# Nanobody design against a YlbF family regulator

The target was a YlbF family regulator from Anaerostipes sp. 992a, possibly a single domain of the full protein. The site was a largely helical surface where hydrophobic side chains sat among polar and acidic ones.

Target sequence: MTHRLIDSIKQSDYYRDYQECLKALKKKKDVYERFNQFRRQYYALTKDGQENFSEIEKLQQEYHALLVDTDVVEFMDAEDKVCAVMKDMYDTIAEGLEFDMDFMEG

Starting nanobody (VHH): QVQLVESGGGLVQPGGRLRLSCAASGFTFSLTAMQWYRQSPGTERELVAAIRIDDGSTDYGDSVKGRFTISRDNAKTTVYLEMNSLKPEDTATYYCSAFTRLLAYWGRGTQVTVSS

Predicted structure:
Amino acid sequence: MTHRLIDSIKQSDYYRDYQECLKALKKKKDVYERFNQFRRQYYALTKDGQENFSEIEKLQQEYHALLVDTDVVEFMDAEDKVCAVMKDMYDTIAEGLEFDMDFMEG
Amino acid sequence: QVQLVESGGGLVQPGGRLRLSCAASGFTFSLTAMQWYRQSPGTERELVAAIRIDDGSTDYGDSVKGRFTISRDNAKTTVYLEMNSLKPEDTATYYCSAFTRLLAYWGRGTQVTVSS
């Protein structure tokens, strides 16, 4: 079951686009490293639903040039699409298990 | 271009009501939450209310619980803040924000003044 879902995602246009964008971003080693520094800091400021508005604003201003870089923007868009597909699949599985348990006994 | 446009602010007497709106457009990334913050001169911005996009759950700052209600119109990508029983300490600039997994966006603010 799980391996078939993974194979389906890997064959999708979304995943292919993600891998192409990642490859392009990784060719810019310094940009890729700085992007990962940004992502770690953003995650740390947002992971618990925190009210770190001032710190987030400062972080995004510090990284402004990075965040408008074409390879970074395209990678973020591609990653978001794959994550959206994964969330949709997770939600579908969770709904099926919660609401369809009775049919599984019959 | 991502835009968050707040409206509905103004001058109101203590005990009064206001409804703020924040129209969101131009997003290229999936939203995870939308929020209202406020700031008075000389203070830091504070969370007023938040709504999560995935399950619609809400959270409120302690000073506004029971008086303010956040809601969202999914079709219009708009959030609202219903403000009741307004007090002079609610006077502030109110900012709308929208979060994705990687970026936060916020508007330019709308002024709310509660005074007799």

Residues are numbered sequentially along each chain, not by an antibody scheme. All structures and binding changes described here were computed, and none was observed experimentally. Each design was made from, and compared with, the best one so far, called the incumbent.

## 1. S97V

The binder was altered by S97V, and its predicted grip on the target loosened sharply. S97, at the base of CDR3, had made no steady target contact, and the valine variant could not be placed reliably. The contacts did not explain the loss, and the starting design remained the incumbent.

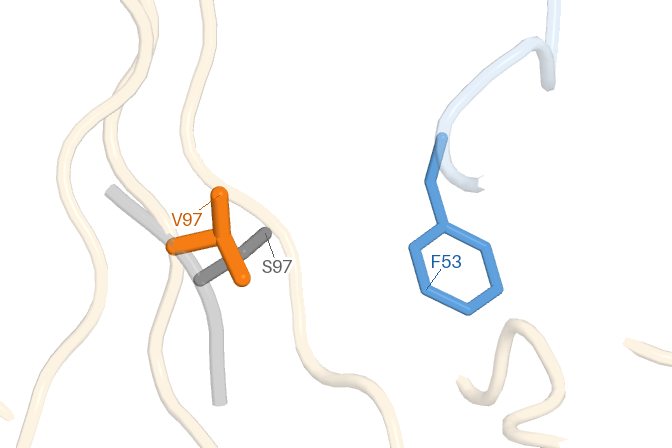
S97V beside target F53, with the old side chain gray, the new one orange and target residues blue. The close-ups each come from a single predicted structure, whose polar contacts are dashed; the text goes by what most predictions agree on, which may be fewer bonds.

## 2. F99Y

F99Y pushed predicted binding far downward and was dropped. In CDR3, F99 had rested against target T46 and I56. Tyrosine kept the ring and added only a hydroxyl, yet its binding position was uncertain, leaving no clear structural reason for the decline in this background.

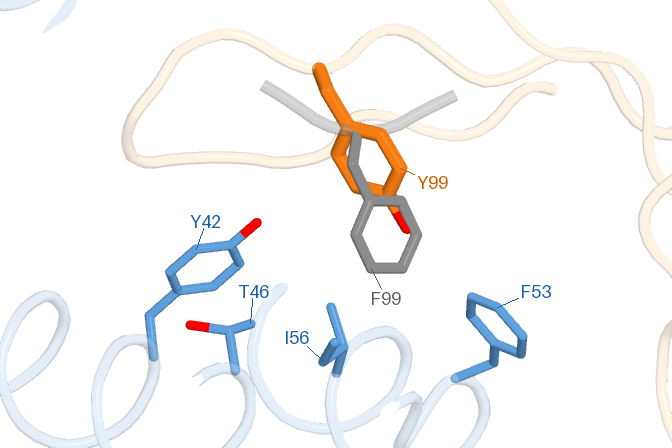
F99Y with target Y42, T46, F53 and I56.

## 3. F99L

Swapping in F99L left a much weaker predicted binder, which was also set aside. Leucine preserved hydrophobicity but removed the flat ring that had met target T46 and I56. No dependable arrangement emerged, so a need for that ring's shape was only a tentative inference.

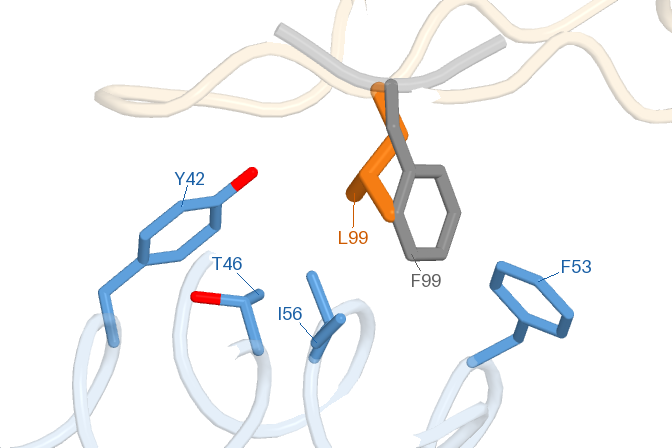
F99L among target Y42, T46, F53 and I56.

## 4. D59E + F99Y + R101H + L102T

D59E + F99Y + R101H + L102T seemed to help predicted binding, and this design became the incumbent. In CDR3, Y99 kept target T46 and I56 and reached Q50. H101 hydrogen-bonded to target E79, replacing the arginine's salt bridge to that residue and giving up its C83 contact. T102 lay against target M76, as the leucine had. In CDR2, D59 had lacked a steady contact, whereas E59 came near the like charge of target E51, normally a liability.

CDR1 contacts changed too: binder T28 gained a hydrogen bond to target D80 and contact with A84, binder L31 met C83, and binder F29 left M76 and D80. No single mutation could be credited, but the tyrosine that had fared badly alone was tolerated in this company.

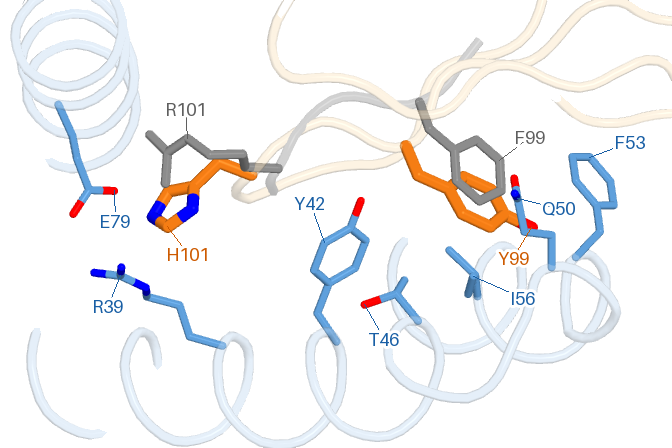
F99Y + R101H with target R39, Y42, T46, Q50, F53, I56 and E79.

## 5. T28K

With T28K, the modelled grip became much looser, so threonine stayed. This CDR1 residue had hydrogen-bonded to target D80 through backbone and side chain while touching A84. Lysine might have been expected to suit an aspartate, but the variant had no trustworthy placement. Its long side chain may have fitted poorly where a short hydroxyl-bearing one had sat.

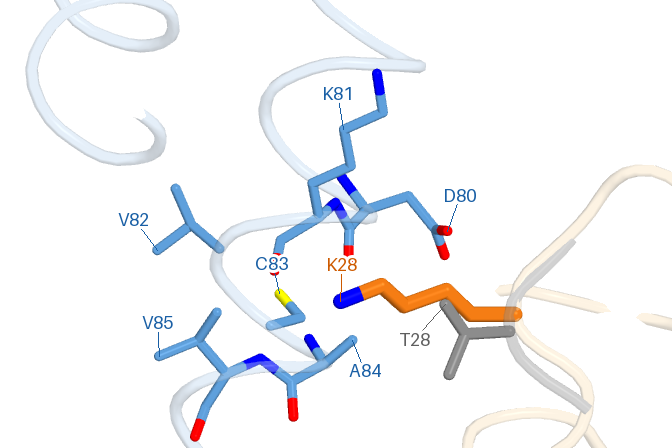
T28K, with the variant overlaid on the earlier design's pose, near target D80, K81, C83, A84 and V85.

## 6. H101E

H101E moved predicted binding downward, and the incumbent stood. The histidine's hydrogen bond to target E79 disappeared, and glutamate only grazed Y42. Binder T28 also lost its D80 hydrogen bond and A84 contact, and binder L31 left C83. A carboxylate was plausibly a poor match for the acidic E79 and D80.

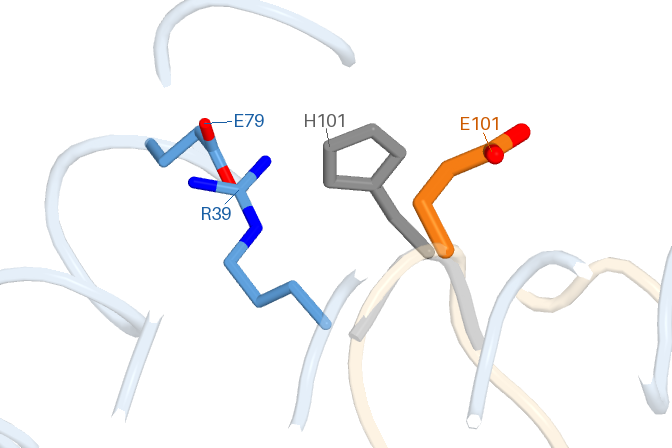
H101E with target R39 and E79.

## 7. H101R

Swapping in H101R gave a far weaker binder in the prediction, so histidine was retained. Although arginine had formed a salt bridge with target E79 in the starting design, restoring it in place of the hydrogen-bonding histidine left the complex poorly defined. Complementary charge was apparently insufficient once the surrounding residues had changed.

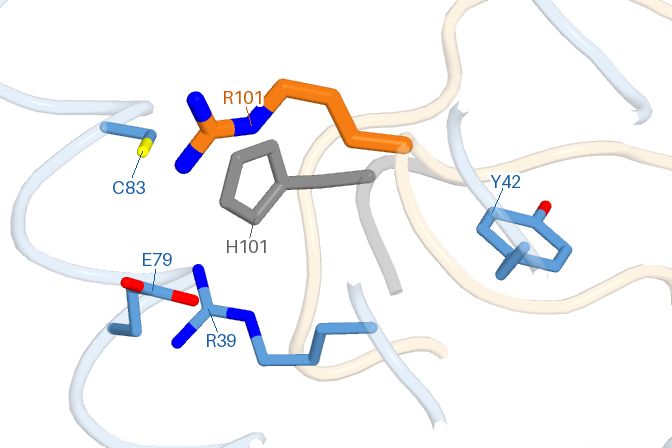
H101R, superimposed on the earlier design's pose, with target R39, Y42, E79 and C83.

## 8. F27Q

F27Q appeared to help computed binding and was carried forward. In CDR1, F27 had only brushed target D80. Glutamine lay against target D77 and hydrogen-bonded to its backbone, while the binder's N-terminal Q1 gained hydrogen bonds to D77 and contact with V73. Binder T28 gave up its D80 hydrogen bond and A84 contact, and binder L31 lost C83. An amide probably suited this polar stretch of helix better than an underused ring.

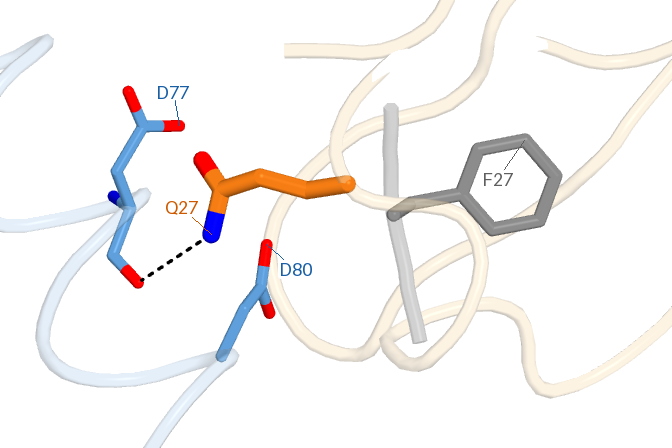
F27Q beside target D77 and D80.

## 9. L103I

The binder was altered by L103I, and its predicted grip stayed about the same. In CDR3, L103 had nestled against target F38, Q60, L67 and M76, with a backbone hydrogen bond to Y42. Isoleucine kept all but the F38 contact. Elsewhere, binder F29 gained target V85 and binder Q1 lost a hydrogen bond to D77. This largely hydrophobic patch seemed to accept either branching pattern, and leucine stayed.

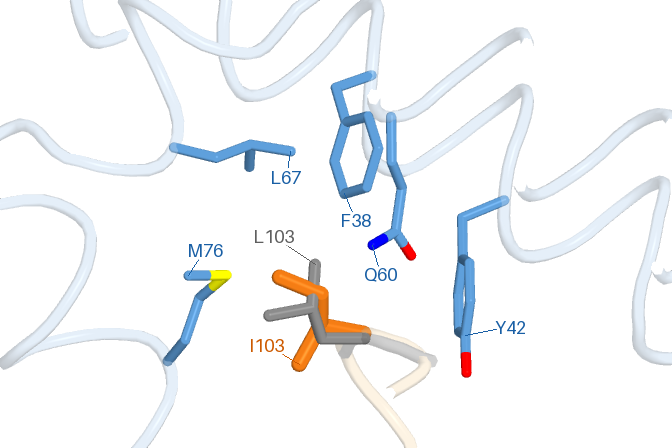
L103I among target F38, Y42, Q60, L67 and M76.

## 10. T102A

T102A drove predicted binding steeply downward and was discarded. In the incumbent, T102 touched target M76, E79 and D80 and hydrogen-bonded to D80 through backbone and side chain. Alanine merely skimmed F38, Y42 and M76. Hydrogen bonds from binder Q1 and Q27 to D77, and from binder T100 to D80, were lost too. Threonine's bulk and hydroxyl together probably helped seat the loop against this helix.

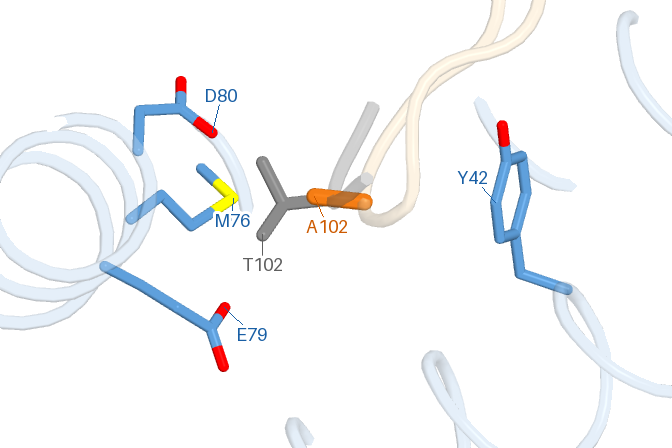
T102A with target Y42, M76, E79 and D80.

## 11. Y99F

Swapping in Y99F left an about equally good predicted binder, so the incumbent kept its tyrosine. Both rings contacted target T46, Q50 and I56. The hydroxyl thus seemed dispensable in this background, suggesting that the gain in design 4 had owed more to the accompanying mutations.

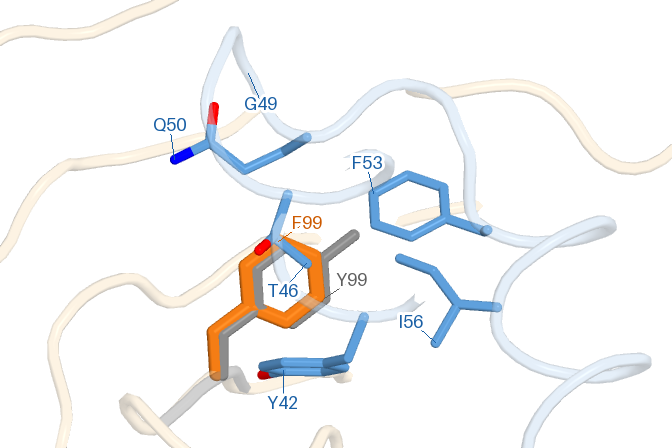
Y99F near target Y42, T46, Q50, F53 and I56.

## 12. H101N

H101N seemed to hurt modelled binding and was not kept. By this stage, H101 leaned on target C83 and made a backbone hydrogen bond to D80. Asparagine had only faint contact with Y42, D80 and C83. Binder Q1 and Q27 lost hydrogen bonds to target D77, and binder T102 left E79. Given the glutamate and arginine results, histidine's compact ring may have mattered more than polarity or charge alone.

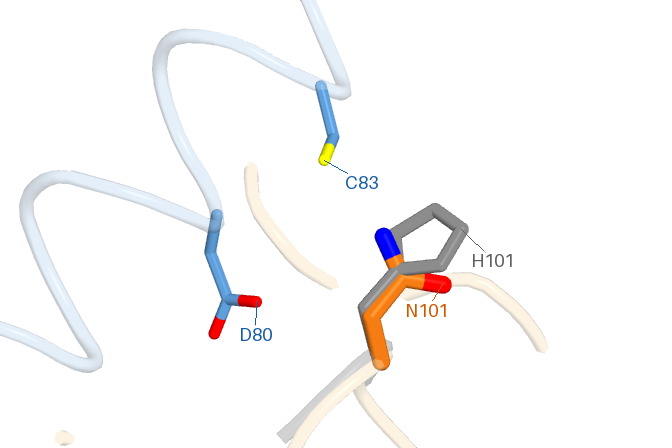
H101N beside target D80 and C83.

## 13. S97V

S97V, now made in the incumbent from design 8, tightened the predicted grip and was adopted. Here S97 had touched target F53, whereas valine made no steady target contact. Binder F29 meanwhile exchanged target K81 for V85. An indirect effect on the base of CDR3 was possible, but the contacts did not establish one. The contrast with design 1 showed how strongly this mutation depended on its background.

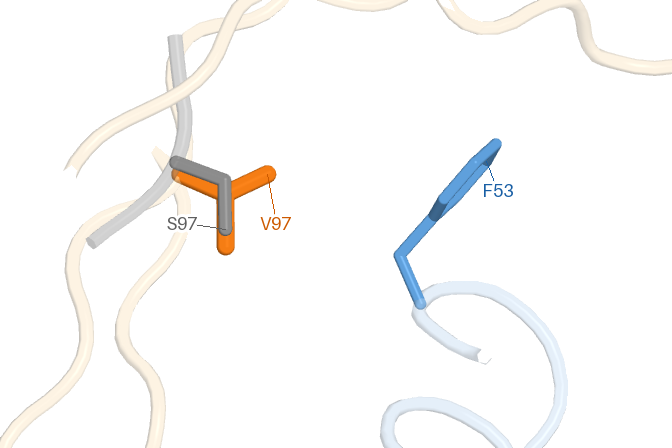
S97V near target F53.

## 14. Y99R

Y99R sent predicted binding far downward, and tyrosine stayed. In the new incumbent, Y99 rested on target I56, while the arginine variant could not be positioned with any certainty. A flexible, charged side chain was probably a poor substitute against this hydrophobic residue. Together with the leucine result, this pointed to a preference for an aromatic ring.

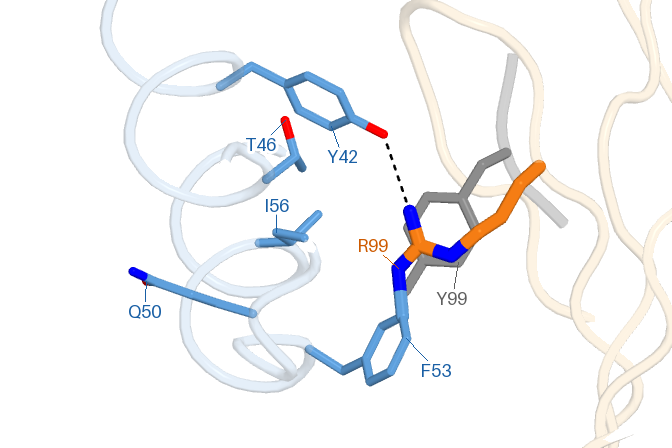
Y99R with target Y42, T46, Q50, F53 and I56.

## 15. S30H

Swapping in S30H produced a much weaker predicted binder, which was dropped. In CDR1, S30 had sat against target D80 and hydrogen-bonded to its backbone. Histidine touched C83 instead. Binder Q27 and T100 lost their hydrogen bonds to D77 and D80, respectively, and binder F29 left V85. The larger ring likely prevented the close approach that serine allowed.

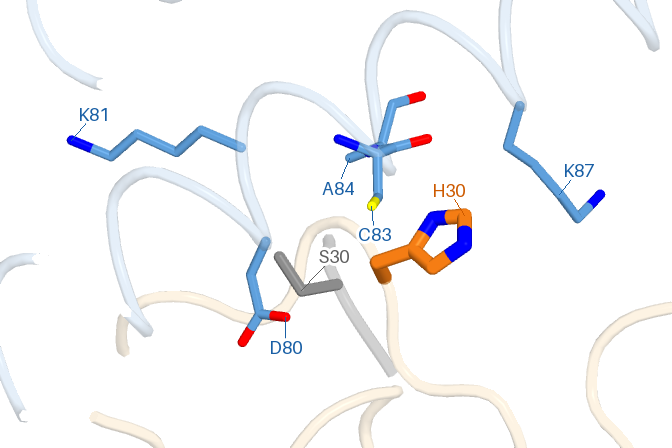
S30H among target D80, K81, C83, A84 and K87.

## 16. F29S

F29S appeared to hurt predicted binding, leaving the incumbent unchanged. The CDR1 phenylalanine had covered target A84, V85 and D88, whereas serine scarcely reached A84. Binder Q1 lost a hydrogen bond to D77, and binder T100 and H101 lost interactions with D80. The ring probably supplied nonpolar coverage that also steadied the neighbouring contacts.

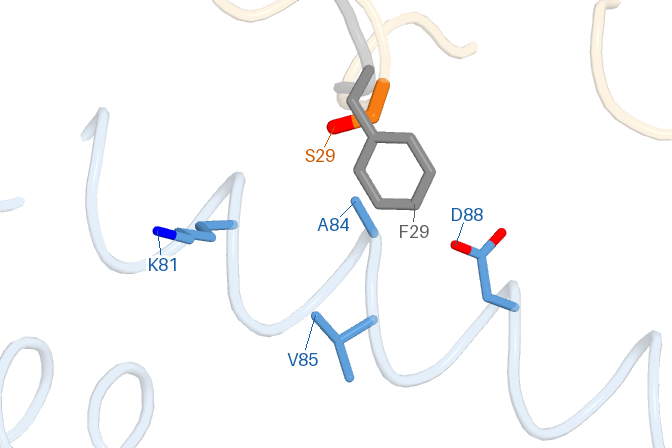
F29S with target K81, A84, V85 and D88.

## What the predictions favored

The best design overall was design 13, which carried F27Q + D59E + S97V + F99Y + R101H + L102T. It was predicted to bind far better than the start, with a confidently modelled interface.

Final sequence: QVQLVESGGGLVQPGGRLRLSCAASGQTFSLTAMQWYRQSPGTERELVAAIRIDDGSTEYGDSVKGRFTISRDNAKTTVYLEMNSLKPEDTATYYCVAYTHTLAYWGRGTQVTVSS

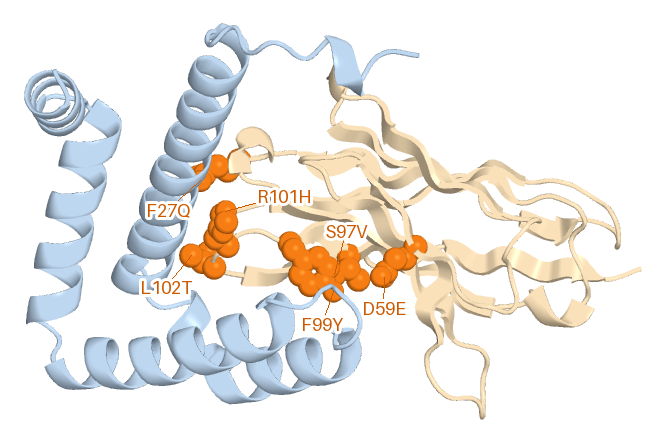
The whole final complex, with the target pale blue, the binder pale orange and side chains that differ from the start as orange spheres.

Along the target helix from M76 to D88, the predictions favored close-fitting, mostly uncharged polar residues. Binder Q27 and Q1 engaged D77, while the small S30, T100 and T102 hydrogen-bonded to D80. Histidine was preferred at binder position 101, against C83, and the large nonpolar F29 covered A84 and V85.

The more hydrophobic part of the site favored leucine or isoleucine at binder position 103, against target L67 and M76, and an aromatic ring at 99, against I56. Binder backbone hydrogen bonds reached target Y42 from T100 and L103, and Q60 from A104. Framework residues Y37, R45 and W106 surrounded target F53, with R45 also forming a salt bridge to E57, although none of them was varied.

The predictions argued against introducing long charged side chains at binder positions 28, 99 or 101, despite the acidic site, and against enlarging S30 or shrinking F29 or T102. They favored V97 and tolerated Y99 only once other mutations were present, so both would need reassessing in a different background.